Side-chain replacements in an antibody Fv against a DUF5678 protein

The target was a DUF5678 domain-containing protein from Lightbulbvirus: MKVYLSRYSNKDTYIKGFPDKKEVVVSMGEAVKLAREKIAETRGTTTFVGFKIHDLDENLKHSLPSY

The starting Fv, numbered sequentially along each chain, was: VH: QVQLVQSGAEVKKPGASVKVSCKAFGYTFTDYLIHWVRQAPGQGLEWVGWIYPGSGDTNYAQKFQGRVTMTRDTSISTAYMELSRLRSDDTAVYYCARSRQVLWYFDIWGQGTMVTVSS VL: DIQMTQSPSSVSASVGDRVTIACRASESLVRSANWYQQRPGKAPQLLIYAADVLQSGVPSRFSGSGSGTDFTLTINSLQPEDFATYYCQQDYEYPLTFGGGTKLEIK

Backbone model:
């Protein structure tokens, strides 16, 4: 089942829910994997990256990082 | 019935400003983005920007930054777009359209407002 | 900015024909492409989102396909009411951008 993976480049827009990019990913598992890989790439830096995963009806399914 | 209803046609001189309204019916106005998209006569579609009525946050295409202001009045479920320092190439039909906050396809459109800029 | 290039710019076809309209993005959208129909004098109407998902109420003769940079709208068994201009649109990143349109004329 396809999902939307939305990307946030700052914490304030992440909290407010205004992403700067969005892509359609073929499964939830692939979306989580992509998000975790991108977050891991920023470890030890000052760069914020966050992700939210929605189904096609915009129901929130996952947030990375979790609060 | 979910719909967006826009204000009537406008004729303006170069250098003036125009303010177009877009009233929402049949859904929770504060939960969806309102986008503005324009179409010059015989031309394609051009995105101007959006407002989130729930917070008043906006996002404008860089081409319009400094000339466009988007506002809303949540008490009457109405969004506004004001375009200033008008030029003849601003002549277009201006549409409002809604999307979800993170899903930016436009499922409901207003009927359009013709803005003519001529000397 | 992501540019969306549609082809052809216009097409003439008969009722019952199969018509295919192409849209190419200047960079990968993955699957973040949408399609609209605009009848003369009317606002656009959503047909397809997420490359291939049919909007509620849209006839099943419409279909979308593609990913990456190449996207296609197909109309099977063209009907008289399909006389319109068709636009693709990317919603991958800002600014949101549209293709130049494809005018479909019914013979």
């Amino acid at each position: 089942m396809k999902v939307y993976l939305s990307r946030y480049s700052n914490k304030d827009t992440y909290i407010k829910g205004f992403p700067d990019k969005k892509e359609v990913v073929v499964s939830m598992g692939e979306a989580v994997k992509l998000a975790r890989e991108k977050i891991a790439e920023t470890r030890g830096t000052t760069t914020f990256v966050g992700f939210k995963i929605h189904d096609l009806d915009e129901n929130l399914k996952h947030s990375l990082p979790s609060y | 019935q979910v719909q967006l209803v826009q204000s009537g046609a406008e004729v303006k001189k170069p250098g003036a400003s125009v303010k177009v309204s877009c009233k929402a019916f049949g859904y929770t106005f504060t939960d969806y983005l309102i986008h503005w998209v324009r179409q010059a006569p015989g031309q394609g579609l051009e995105w101007v920007g959006w407002i989130y009525p729930g917070s008043g946050d906006t996002n404008y295409a860089q081409k319009f930054q400094g000339r466009v202001t988007m506002t809303r009045d949540t008490s009457i479920s109405t969004a506004y777009m004001e375009l200033s320092r008008l030029r003849s190439d601003d002549t277009a039909v201006y549409y409002c359209a809604r999307s979800r906050q993170v899903l930016w396809y436009f499922d409901i459109w207003g009927q359009g407002t013709m803005v003519t800029v001529s000397s | 900015d992501i540019q969306m290039t549609q082809s052809p710019s216009s097409v003439s076809a008969s009722v019952g024909d199969r018509v295919t309209i192409a849209c190419r993005a200047s960079e990968s959208l993955v699957r973040s492409a949408n399609w609209y129909q605009q009848r003369p004098g009317k606002a656009p109407q959503l047909l397809i989102y997420a490359a291939d998902v049919l909007q509620s109420g849209v006839p099943s003769r419409f279909s979308g396909s593609g990913s990456g940079t190449d996207f296609t709208l197909t109309i099977n068994s063209l009907q008289p009411e399909d006389f319109a201009t068709y636009y693709c649109q990317q919603d991958y990143e800002y600014p949101l951008t549209f293709g130049g349109g494809t005018k479909l004329e019914i013979k």

All structures and outcomes were predicted rather than measured, and may not reflect real binding.

Trial 1. Heavy-chain Q101T with light-chain R31L and Y92H was predicted to destabilize binding. In CDR-H3, Gln101 had hydrogen-bonded to the backbone of target Lys16 and Gly17, whereas the shorter threonine bonded only to target Glu58. Light-chain His92 packed less extensively than tyrosine, although Leu31 added contact with target Lys2.

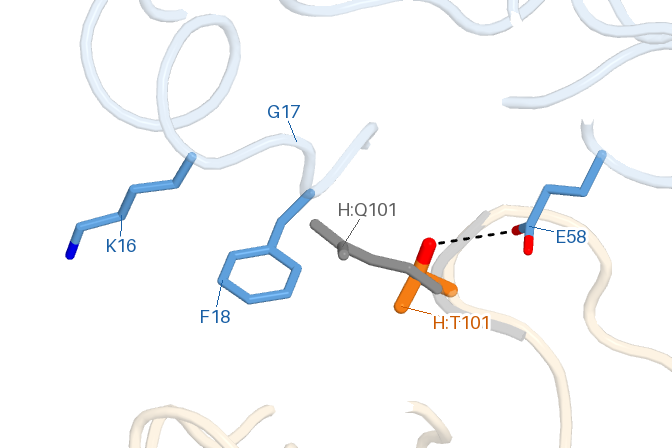
Heavy-chain Q101T (old side chain gray, new orange) with target Lys16, Gly17, Phe18 and Glu58 (blue). In every panel, a dashed line is a polar contact in that particular model; some don't hold up in repeat predictions, and the text doesn't count them.

Trial 2. For heavy-chain W104Y with light-chain E93D, the prediction was greatly reduced binding. The tryptophan had covered target Pro19, Lys21 and Lys22, but tyrosine reached only Lys22. Light-chain Asp93 kept the salt bridge to target Lys21, suggesting that the smaller ring was the greater liability.

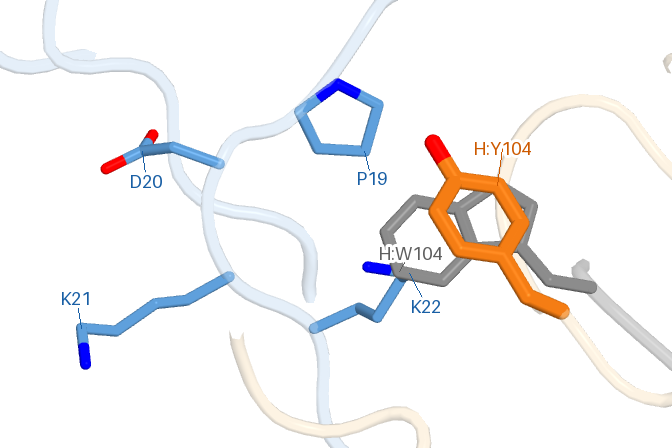
Heavy-chain W104Y with target Pro19, Lys21 and Lys22.

Trial 3. Heavy-chain Y105R with light-chain Y49F probably tightened binding, as modelled. Both tyrosines had only grazed the target. The CDR-H3 arginine hydrogen-bonded to the backbone of target Leu56, against which the framework phenylalanine and heavy-chain Leu103 now rested. This variant became the baseline.

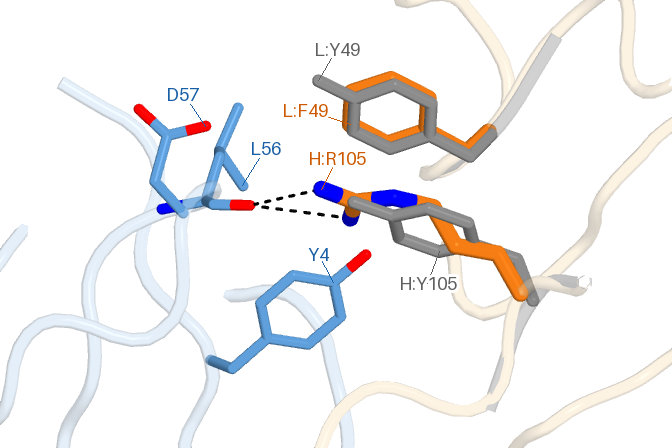
Heavy-chain Y105R and light-chain Y49F with target Tyr4 and Leu56.

Trial 4. Light-chain F49V with Y92D was expected to leave the Fv about as able to bind. Valine lost target Leu56, and the CDR-L3 aspartate gave up packing along target Lys21 to Glu23 but kept the backbone bond to Lys22. New CDR-H3 contacts may have compensated. The baseline was unchanged.

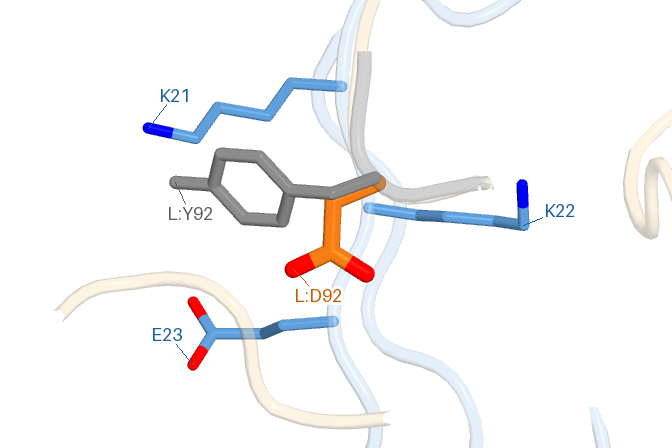
Light-chain Y92D with target Lys21, Lys22 and Glu23.

Trial 5. Heavy-chain W50V with V102N was computed to be strongly destabilizing for binding. Valine in CDR-H2 could not reach target Phe18 as tryptophan had. Heavy-chain Asn102 gained hydrogen bonds to target Tyr8 and Glu58 but lost Pro19. Polar contacts apparently did not repay the lost nonpolar packing.

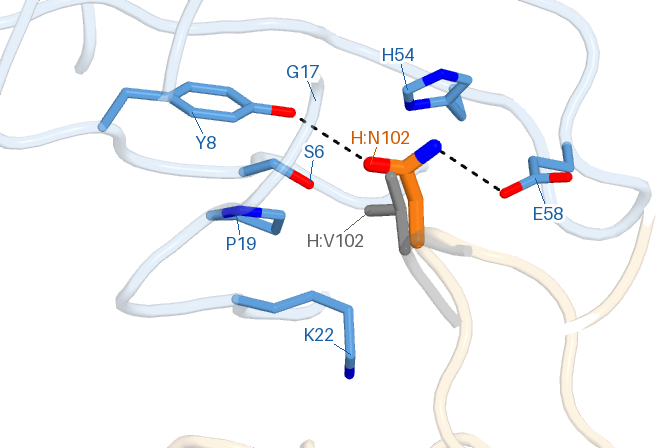
Heavy-chain V102N with target Tyr8, Pro19, His54 and Glu58.

Trial 6. For heavy-chain D57N and R105T with light-chain S32K, predicted binding fell sharply. Neutral asparagine lost the salt bridge to target Lys16, and threonine lost the bond to target Leu56. The lysine gave up serine's bond to the target Lys22 backbone and lay near target Lys2, where like charges presumably repelled.

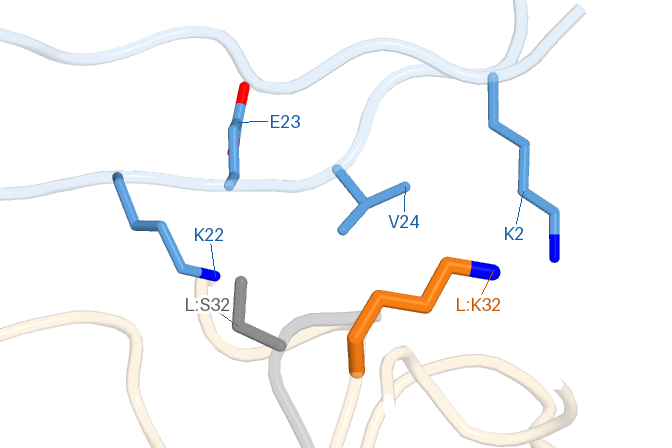
Light-chain S32K with target Lys2, Lys22 and Val24.

Trial 7. Heavy-chain R105T with light-chain A50I left the modelled Fv binding much less tightly. Threonine again made no lasting contact. The bulkier isoleucine in CDR-L2 touched target Tyr4 as well as Val24, but the CDR-H3 backbone lost hydrogen bonds to target Glu58, possibly because the loop was displaced.

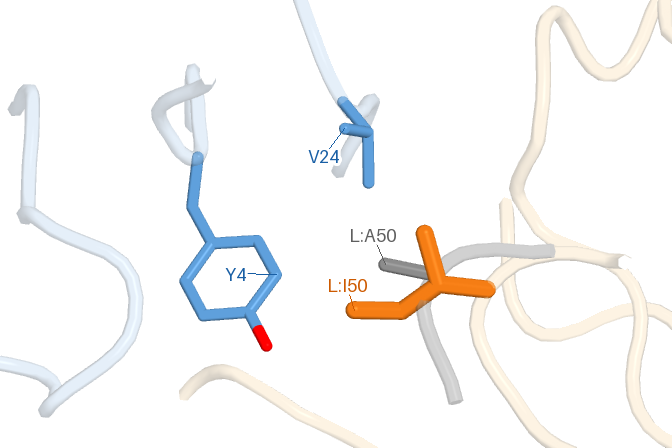
Light-chain A50I with target Tyr4 and Val24.

Trial 8. Light-chain R31V with A51S was expected to leave the Fv better able to bind. Arginine's packing against target Val24 disappeared, and neither new residue made a persistent contact. The light-chain Ala50 backbone gained a bond to target Lys2, but other contacts were lost, so the gain had no clear explanation. Both replacements entered the baseline.

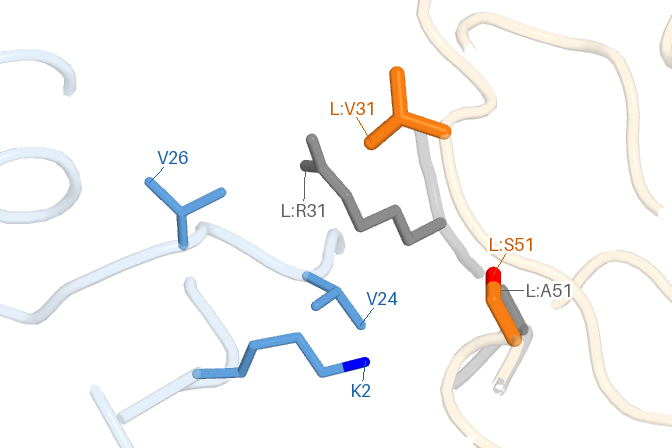
Light-chain R31V and A51S with target Lys2, Val24 and Val26.

Trial 9. Heavy-chain L103P with light-chain V31R and F49Y was predicted to stabilize binding. Proline exchanged contact with target Leu56 for Lys22 and may have stiffened CDR-H3, which lost backbone bonds to target Glu58 while heavy-chain Arg105 gained a bond to target Tyr4. The restored light-chain Arg31 lay against target Val24 and bonded to its backbone, whereas light-chain Tyr49 only brushed the surface. All three were carried forward.

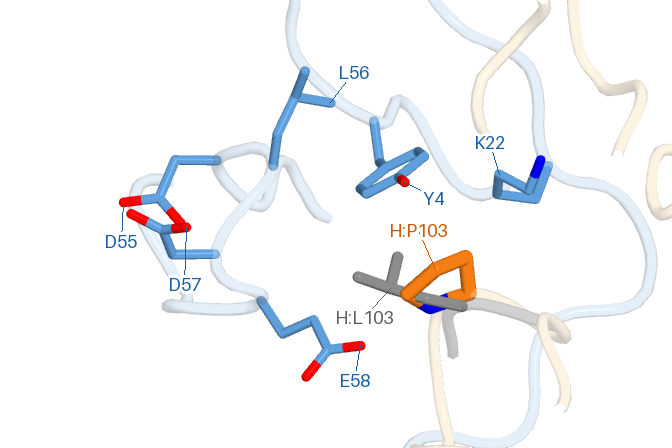
Heavy-chain L103P with target Tyr4, Lys22, Leu56 and Glu58.

Trial 10. For heavy-chain P103Y with light-chain A50L, the prediction was much weaker binding. Tyrosine lacked proline's contact with target Lys22, and heavy-chain Arg105 lost its salt bridge to target Glu58. Both enlarged side chains met target Tyr4, which suggested crowding there.

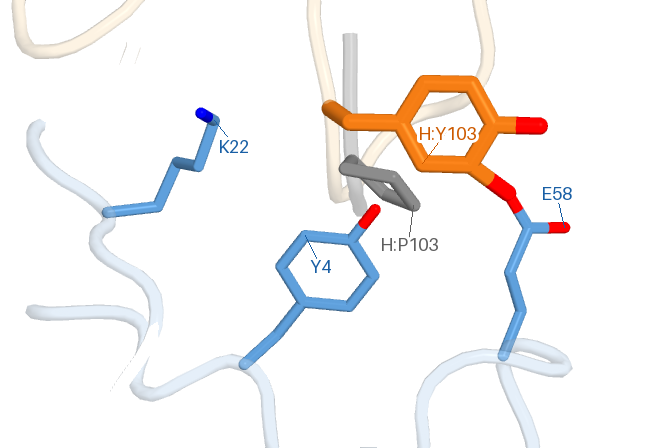
Heavy-chain P103Y with target Tyr4, Lys22 and Glu58.

Trial 11. Light-chain S32P with D52E probably loosened binding greatly, according to the prediction. The CDR-L1 serine had hydrogen-bonded to both backbone and side chain of target Lys22, which proline, having no hydroxyl, could not reproduce. Glutamate preserved the salt bridge to target Lys2, making proline the likelier cause.

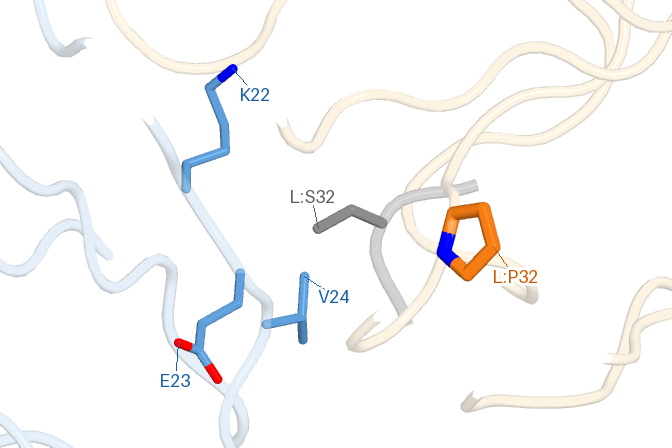
Light-chain S32P with target Lys22, Glu23 and Val24.

Trial 12. Heavy-chain R105Y with light-chain E93G was expected to leave binding about the same. Tyrosine offered a hydrogen bond to target Glu58 in place of arginine's salt bridge and its bonds to target Tyr4 and Leu56. Glycine removed the salt bridge to target Lys21. The contacts did not explain this tolerance, and the baseline was retained.

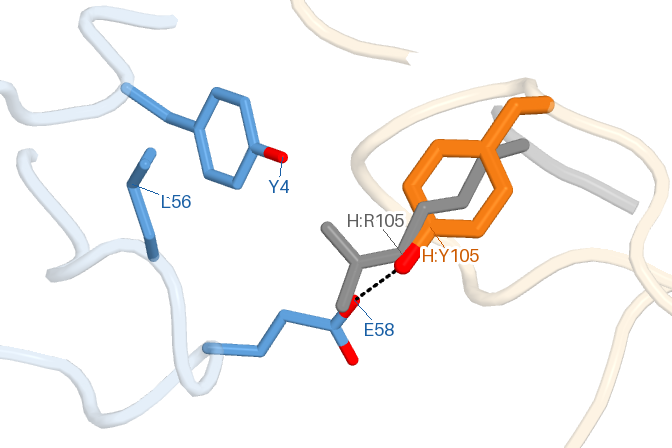
Heavy-chain R105Y with target Tyr4, Leu56 and Glu58.

Trial 13. Heavy-chain R105Y with light-chain R31K was computed to destabilize binding severely. Lysine still touched target Val24, but the bonds from light-chain positions 30 and 31 to its backbone vanished. Since the tyrosine behaved as in trial 12, the weakened CDR-L1 pairing seemed the likelier explanation.

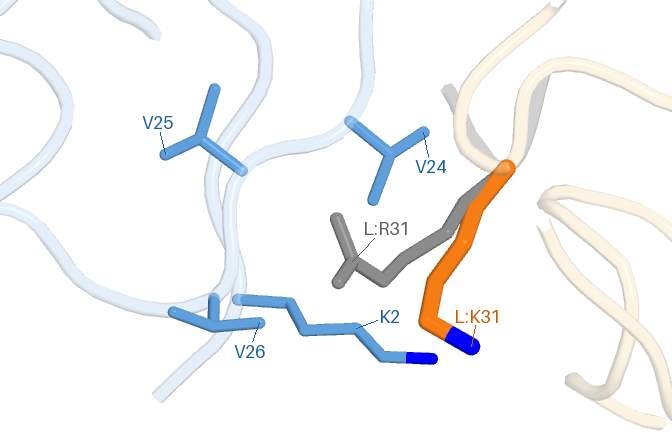
Light-chain R31K with target Lys2 and Val24.

Trial 14. For heavy-chain R105Y with light-chain R31Y, predicted binding dropped steeply. Heavy-chain Tyr105 made only glancing contact. Light-chain Tyr31 spread across target Lys2, Val24 and Val26, yet the same bonds to the Val24 backbone were lost. Broader packing appeared to be a poor substitute.

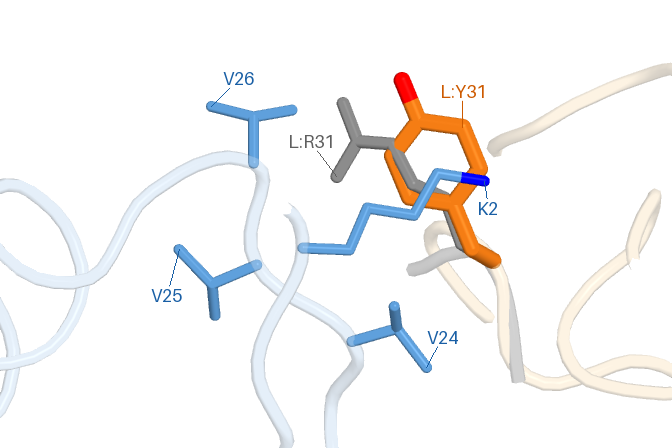
Light-chain R31Y with target Lys2, Val24 and Val26.

Trial 15. Heavy-chain R105L with light-chain Y49F and D91I left the modelled Fv binding far less tightly. Leucine could form none of arginine's polar bonds, and light-chain position 49 remained marginal. Isoleucine in CDR-L3 removed the salt bridge and hydrogen bond to target Lys22, plausibly leaving that charge poorly compensated.

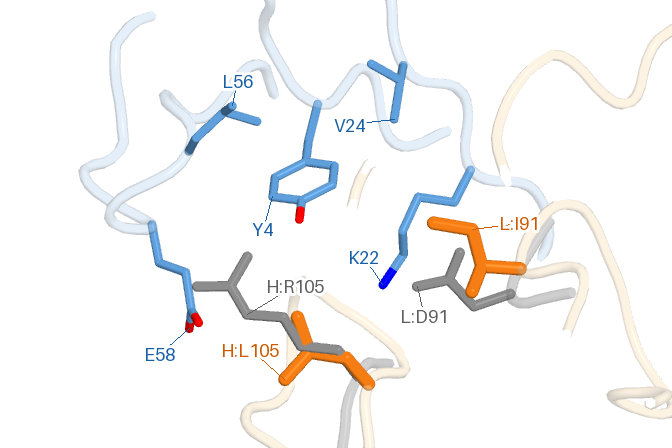
Heavy-chain R105L and light-chain D91I with target Tyr4, Lys22 and Glu58.

Trial 16. Heavy-chain P103T with light-chain S32N was expected to leave the Fv less able to bind. Threonine bonded to target Glu58, and asparagine to the target Val24 backbone. However, target Lys22 lost serine's bond to its side chain and packing from heavy-chain positions 103 and 104, which may have outweighed those gains.

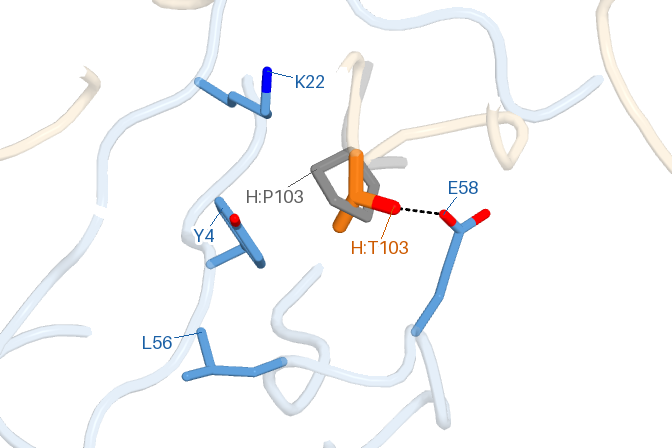
Heavy-chain P103T with target Tyr4, Lys22 and Glu58.

Trial 17. Heavy-chain L33Y with light-chain E93G was predicted to destabilize binding. The CDR-H1 tyrosine lay against target Phe18, which leucine had scarcely reached, and bonded to the target Gly17 backbone. It seemingly displaced heavy-chain Gln101, which lost its hold on target Lys16 to Phe18. Glycine again removed the bridge to target Lys21.

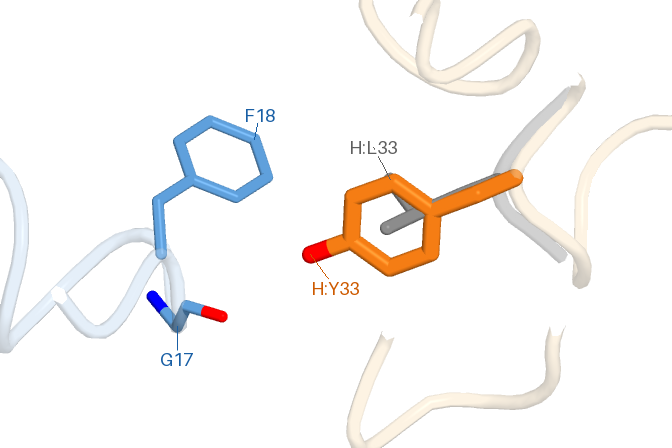
Heavy-chain L33Y with target Gly17 and Phe18.

The best design came from trial 9, differed from the start by heavy-chain L103P and Y105R and light-chain A51S, and was predicted to bind far better: VH: QVQLVQSGAEVKKPGASVKVSCKAFGYTFTDYLIHWVRQAPGQGLEWVGWIYPGSGDTNYAQKFQGRVTMTRDTSISTAYMELSRLRSDDTAVYYCARSRQVPWRFDIWGQGTMVTVSS VL: DIQMTQSPSSVSASVGDRVTIACRASESLVRSANWYQQRPGKAPQLLIYASDVLQSGVPSRFSGSGSGTDFTLTINSLQPEDFATYYCQQDYEYPLTFGGGTKLEIK

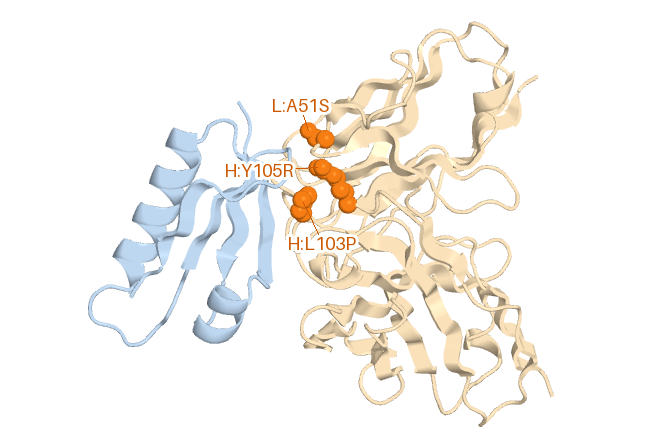
The final complex, with target pale blue, binder pale orange and side chains differing from the start as orange spheres.

Because replacements came in groups, preferences at single positions remained inferences. The predictions favored surrounding target Lys22 with compact heavy-chain Pro103, broad aromatic heavy-chain Trp104, small polar light-chain Ser32 and acidic light-chain Asp91. Target Lys16 to Pro19 was best served by aromatic Trp50, acidic Asp57, hydrogen-bonding Gln101 and nonpolar Val102, all heavy-chain residues. Light-chain Arg31 suited the target Val24 backbone better than lysine or tyrosine, although valine was accepted in an earlier baseline. Heavy-chain Arg105 suited target Tyr4, Leu56 and Glu58 but, like light-chain Tyr92 and Glu93, was replaceable in one combination. The predictions disfavored bulk at light-chain position 50 or heavy-chain position 33, added positive charge beside target Lys2, and new hydrogen bonds gained at the expense of existing packing.